Side-chain swaps in a minibinder against a putative pre-16S rRNA nuclease

The target was a putative pre-16S rRNA nuclease from an unclassified Ferrovum: MPEGTLLAFDYGLRFTGIAIGELALRTARPLETIETKNYSECLNLANMIVREWDPVLLVVGLPLDKEGNEQPLTEACRQFARDLESLTSIKSVLIDERYTSLEADLRMKERGLKVKDRMLTQHAEAAAIILQSYMESDVHE

The starting design was a 75-residue minibinder: SAVDDLLTPRQRRIAPHYQAMLEAVLLELKREGGSRGEAQAVIQVIRNEFRRYGIEEGTIDLLIAQVVARVRAAQ

The two are predicted to dock like this:
């Protein structure tokens, strides 16, 4: 199993959730949520965070509907992954996130977070679920 | 804390996150009755991450000791 730090992104047009993990420990946690008004600002902030943490892999959530069909945001997430890989020279992988928002909400309820706090942290929690799912899968073997 | 004075600004931002990851895993091992060898292997992974950020070995020892103390104090 390769060692190293991973970053995961739950990209959105206004909010992008970010999580950090350690591959050898199979553990992930929310890092932060960035709020941006345009794509270029989001990409630049993400690049700065990637440079701070120097991860070995980037994990980007890929939104699909329940049937696995693409949505309008699906292509934006693919483009984000490609552009961030180009800027950072760190490989990106796309991970199916069909159930991540529900899982994040359930985890926050288990922690006793209030509804308002859940809205503010939901994106970083979703990114953590994405990263945990990747690390628990056999894809990276 | 006193250990923060031994860290660069970047190291101060990153160290708590690796400490949190280490703490979570060590707590899980303690609950499951994990061996000392398993705990040492997990600690070694985090030690290597601290080295990657240029943290000196003595400072790494202090950062890890903080986590170990918290784990020992927990139920």
């Amino acid at each position: 199993m390769p060692e190293g730090t991973l970053l995961a992104f739950d990209y959105g047009l206004r909010f992008t959730g970010i999580a950090i993990g350690e591959l050898a420990l199979r553990t992930a946690r929310p890092l932060e949520t960035i709020e941006t008004k345009n794509y270029s600002e989001c990409l630049n902030l993400a690049n700065m965070i990637v440079r701070e943490w120097d991860p070995v892999l980037l994990v980007v959530g890929l939104p699909l509907d329940k049937e696995g069909n693409e949505q309008p945001l699906t292509e934006a997430c693919r483009q984000f992954a490609r552009d961030l890989e180009s800027l950072t020279s760190i490989k990106s992988v796309l991970i199916d996130e069909r159930y991540t928002s529900l899982e994040a909400d359930l985890r926050m309820k288990e922690r006793g977070l209030k509804v308002k706090d859940r809205m503010l942290t939901q994106h970083a929690e979703a990114a953590a679920i994405i990263l945990q799912s990747y690390m628990e899968s056999d894809v990276h073997e | 804390s006193a250990v923060d004075d031994l860290l660069t600004p970047r190291q101060r931002r990153i160290a708590p996150h690796y400490q949190a990851m280490l703490e979570a895993v060590l707590l899980e091992l303690k609950r499951e009755g994990g061996s000392r060898g398993e705990a040492q292997a997990v600690i070694q992974v985090i030690r290597n991450e601290f080295r990657r950020y240029g943290i000196e070995e003595g400072t790494i020892d202090l950062l890890i000791a903080q986590v170990v103390a918290r784990v020992r104090a927990a139920q």

The target's site combined nonpolar side chains (Leu25, Leu31 and Trp53) with polar Thr5, basic Arg29 and acidic Glu22, Glu52 and Asp54. The binder faced it with its second and third helices. Nothing here was measured: all structures and binding effects were computational predictions. Each trial made one swap in the best design so far, called the reference.

The first trial changed Val42 to Ala in helix 3, and the variant was predicted to gain a great deal of affinity. Valine had rested against the target's Leu25, which alanine only grazed. Elsewhere, binder Met21 gained contact with target Ile20 and Arg29, and binder Glu49 added a hydrogen bond to the backbone of target Thr5. The smaller side chain may have let the helices settle more closely onto the site. This variant became the reference.

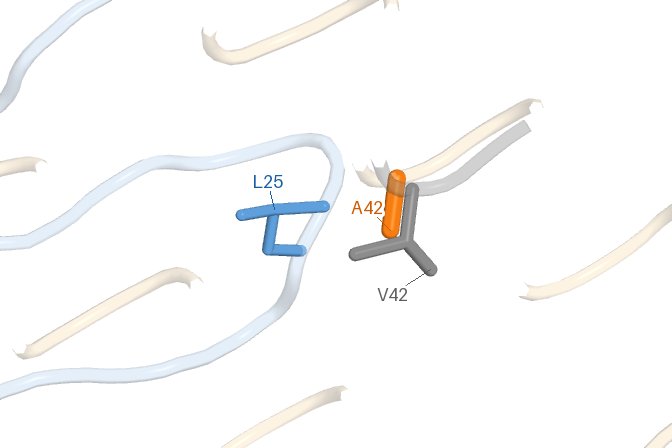
Val42 to Ala beside target Leu25, with the old side chain in gray, the new one in orange and the target in blue. Here and below, any dashes link polar atoms that lie close in one sampled model; the text follows the consensus of the predictions, so the two can differ.

When Ser1 to Asn was introduced, the modelled complex was about as tight as the reference. Neither side chain, in the loop at the start of the binder, made lasting contact with the target, which probably explained the indifference. Serine stayed.

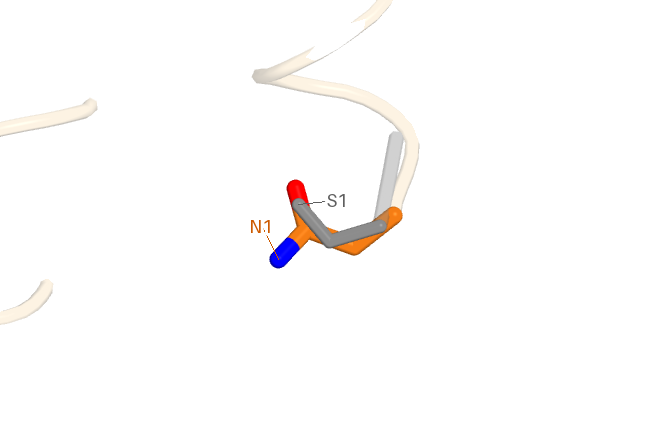
Ser1 to Asn, with no target residue near enough to be drawn.

Swapping Arg10 to Tyr in helix 2 brought a large predicted loss of affinity. Arginine had lain against target Glu52 and hydrogen-bonded to the backbone of target Arg51 and Glu52. The variant could not be placed reliably, so its contacts were unknown. A stiff ring with one hydroxyl was probably a poor substitute for a long, flexible hydrogen-bond donor.

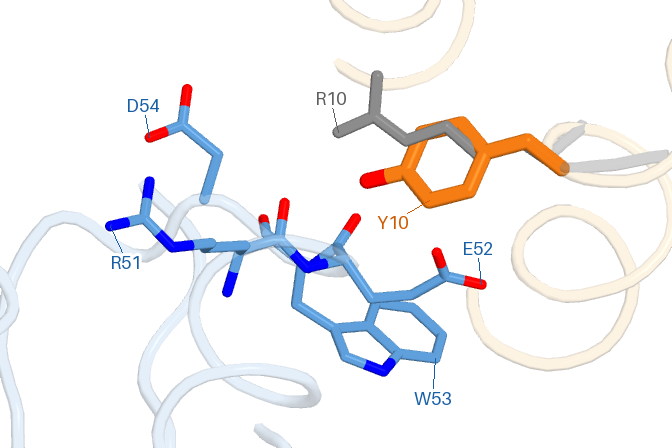
Arg10 to Tyr, overlaid on the reference pose near target Arg51, Glu52, Trp53 and Asp54.

The His17 to Ile variant, also in helix 2, was predicted to lose much of its affinity. Histidine had hydrogen-bonded to the target's Arg29 while lying against its Leu31 and Trp53. No trustworthy binding arrangement emerged for isoleucine, whose branched shape may have fitted badly where a flat ring had been.

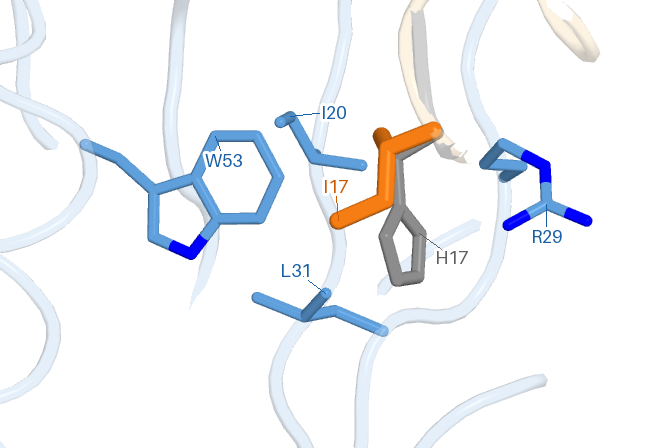
His17 to Ile, overlaid on the reference pose among target Ile20, Arg29, Leu31 and Trp53.

When Glu49 to Phe was introduced in helix 3, the computed complex was far weaker. Glutamate had hydrogen-bonded to both the side chain and backbone of target Thr5, despite sitting near the like charge of target Glu22. Phenylalanine touched target Gly4 and Glu22 but could not make those bonds. Binder Arg52 also lost its bond to Thr5, and binder Arg10 and Val25 gave up contacts. Removing the charge apparently could not make up for disrupting this polar cluster.

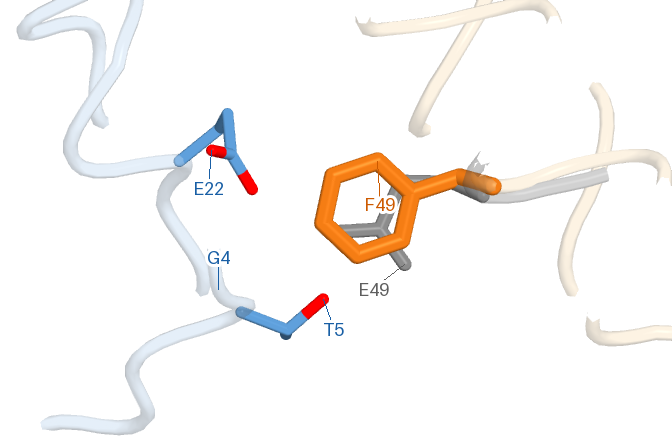
Glu49 to Phe beside target Gly4, Thr5 and Glu22.

Changing Ala42 to Trp gave a steep drop in predicted affinity. Alanine had just brushed target Leu25, and with tryptophan the binder had no dependable placement. Together with alanine's advantage over valine, this suggested that the position had little room to spare.

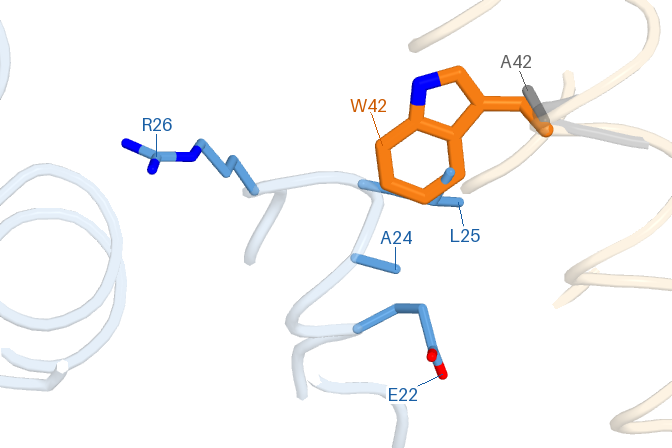
Ala42 to Trp, overlaid on the reference pose near target Glu22, Ala24, Leu25 and Arg26.

The Glu49 to Asp variant was predicted to bind far more weakly, and its position on the target was uncertain. Aspartate keeps the negative charge on a shorter side chain. It may therefore have retained the repulsion from target Glu22 while reaching target Thr5 less easily.

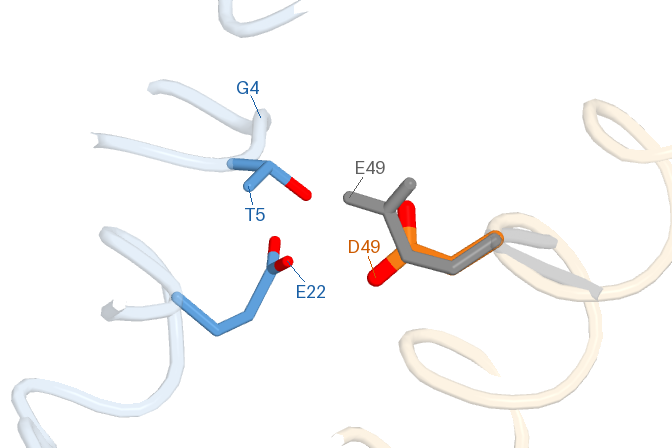
Glu49 to Asp, overlaid on the reference pose near target Gly4, Thr5 and Glu22.

When Glu49 to Asn was introduced, the modelled complex was tighter. Asparagine hydrogen-bonded to both Thr5 and Glu22 of the target, although the bond to the Thr5 backbone was gone. Binder His17 gained packing against target Arg29, while binder Arg10 lost its bond to target Arg51 and binder Val25 lost contact with target Thr27. Asparagine is about the size of aspartate, so their contrast pointed to chemistry: a neutral amide can donate a hydrogen bond to the carboxylate that an acid would repel. This variant, carrying Ala42 and Asn49, became the reference.

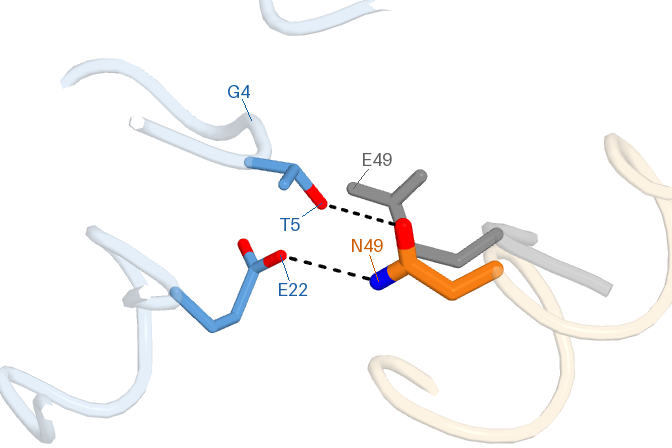
Glu49 to Asn beside target Gly4, Thr5 and Glu22.

Swapping Tyr18 to Gln in helix 2 led to a predicted loss of affinity. Tyrosine had done two jobs, hydrogen-bonding to target Thr5 and packing against target Trp53. Glutamine bonded to target Glu22 instead, and binder Asn49 lost its own bond to Thr5. The new polar contact seemed too little compensation.

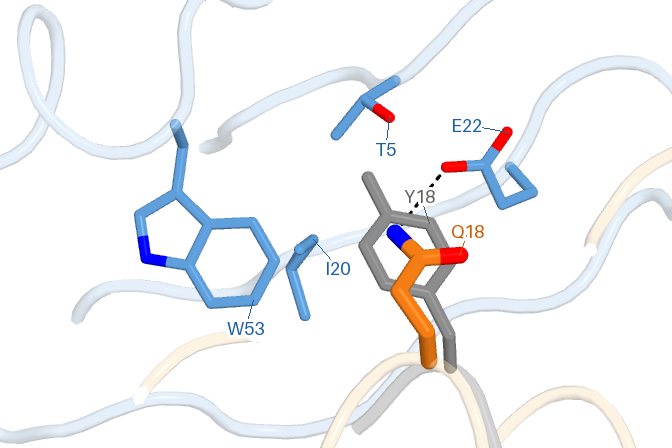
Tyr18 to Gln among target Thr5, Ile20, Glu22 and Trp53.

The Tyr18 to Thr variant was also computed to lose affinity. The short threonine scarcely reached target Trp53 and made no bond to target Thr5. Binder Tyr53 picked up a bond to Thr5, among other new contacts, but binder Arg52 lost its salt bridge to target Asp54. A hydroxyl without the ring's reach and surface was apparently insufficient.

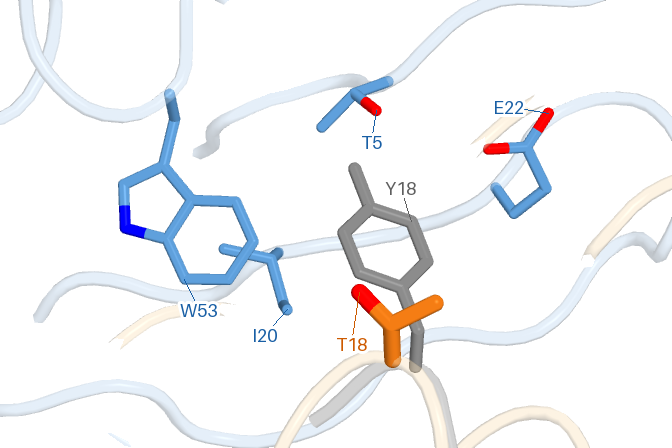
Tyr18 to Thr among target Thr5, Ile20, Glu22 and Trp53.

When Ile14 to Val was introduced in helix 2, predicted binding was essentially unchanged. Valine still met target Trp53 and also touched target Glu52. Binder Arg10 and Tyr53 gained polar contacts, while binder His17 lost its packing against target Arg29. A slightly smaller aliphatic group seemed to serve equally well, and the reference kept isoleucine.

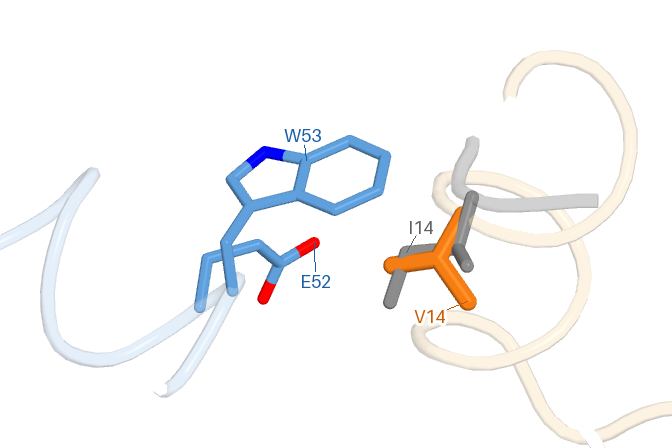
Ile14 to Val beside target Glu52 and Trp53.

Changing Val25 to Ile in helix 2 left predicted affinity about level. Both side chains lay against target Leu25, and the extra carbon found no new partner. The swap was not carried forward.

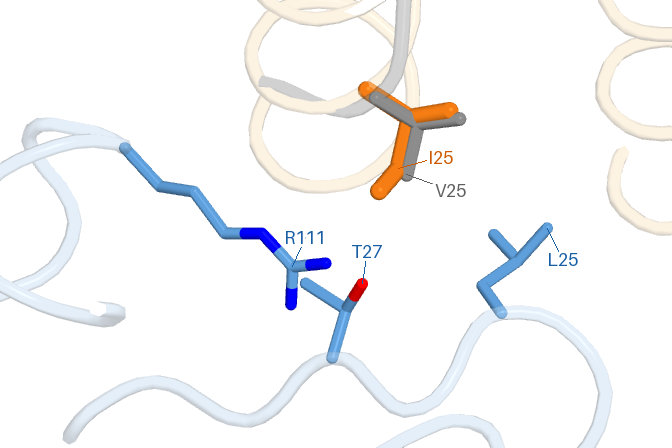
Val25 to Ile near target Leu25, Thr27 and Arg111.

The Ile14 to Tyr variant was predicted to suffer a large loss of affinity. Tyrosine touched target Glu52 and Trp53 and even hydrogen-bonded to the Glu52 backbone. Around it, however, binder Arg10 lost its packing against Glu52, binder Tyr53 its packing against Trp53, and binder Arg52 its bond to the Trp53 backbone. The bulky ring probably made its contacts at its neighbours' expense.

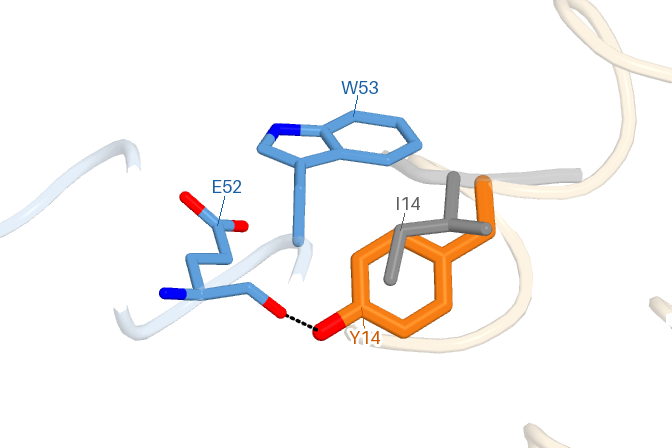
Ile14 to Tyr beside target Glu52 and Trp53.

When His17 to Phe was introduced, the modelled complex was about equally tight. Phenylalanine gave up the hydrogen bond to target Arg29 but still packed against that residue and target Leu31 and Trp53. Set beside the isoleucine result, this implied that a flat aromatic ring mattered more than the bond. Histidine remained in the reference.

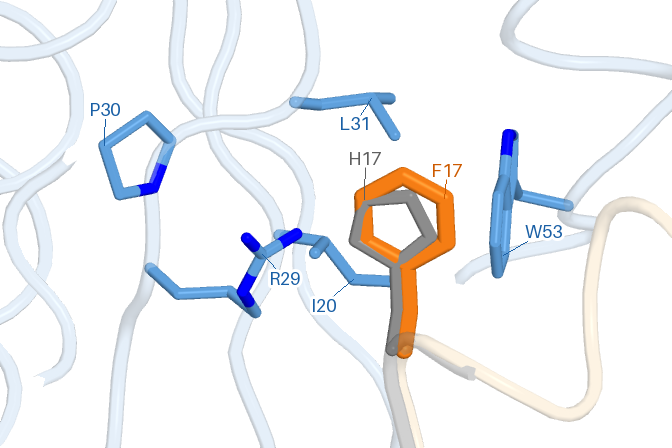
His17 to Phe among target residues including Arg29, Leu31 and Trp53.

Swapping Tyr18 to Arg lowered predicted affinity. Arginine kept a hydrogen bond to target Thr5 and added a salt bridge to target Glu22, but no longer packed against target Trp53. Binder His17 also let go of target Arg29, and binder Asn49 of Thr5. Every replacement for Tyr18 had reduced its contact with Trp53, making that a plausible common cause.

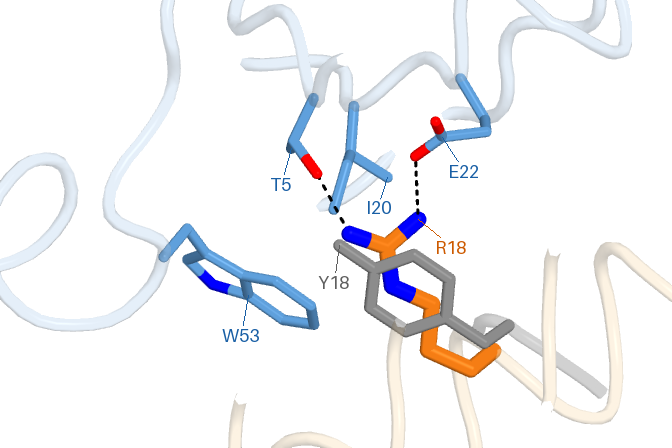
Tyr18 to Arg among target Thr5, Ile20, Glu22 and Trp53.

The Ala24 to Arg variant, in helix 2, was expected to roughly match the reference in affinity. Alanine had no persistent target contact, whereas arginine hydrogen-bonded to the backbone of target Ala28. The contacts did not explain why this brought no benefit, and the swap was not kept.

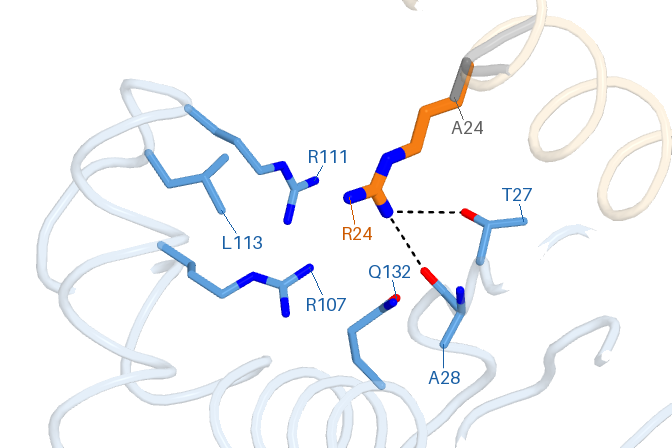
Ala24 to Arg near target residues including Thr27, Ala28, Arg107 and Arg111.

The best design overall carried Val42 to Ala and Glu49 to Asn, had a confidently modelled interface, and was predicted to bind far better than the start: SAVDDLLTPRQRRIAPHYQAMLEAVLLELKREGGSRGEAQAAIQVIRNNFRRYGIEEGTIDLLIAQVVARVRAAQ

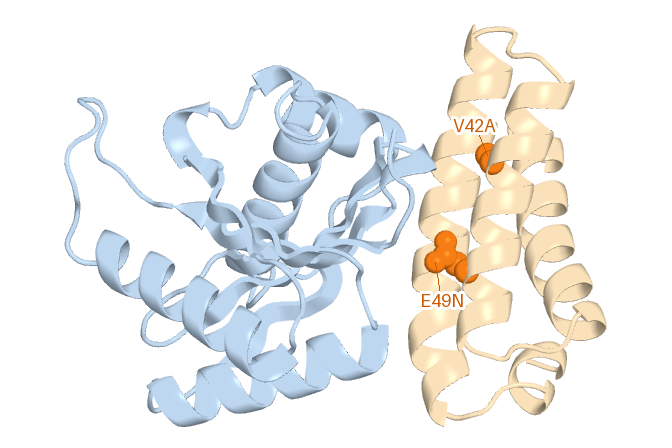
The whole final complex, with the target in pale blue, the binder in pale orange, and the changed side chains, Ala42 and Asn49, as orange spheres.

Taken together, the predictions favored a binder that surrounded target Trp53 with a modest aliphatic side chain at position 14 (Ile or Val), a flat ring at 17 (His or Phe) and tyrosine at 18. They also favored arginine at 10 to meet the target backbone at Glu52, a small residue at 42 opposite target Leu25, and a neutral amide at 49 to link target Thr5 and Glu22. Valine and isoleucine served equally at 25. Binder Arg13, Ala20, Met21, Val45, Ile46, Arg52 and Tyr53 completed the interface but were never varied. The predictions argued against bulky rings at 10, 14, 42 and 49, isoleucine at 17, an acid beside target Glu22, and trading the packing of Tyr18 for new polar contacts.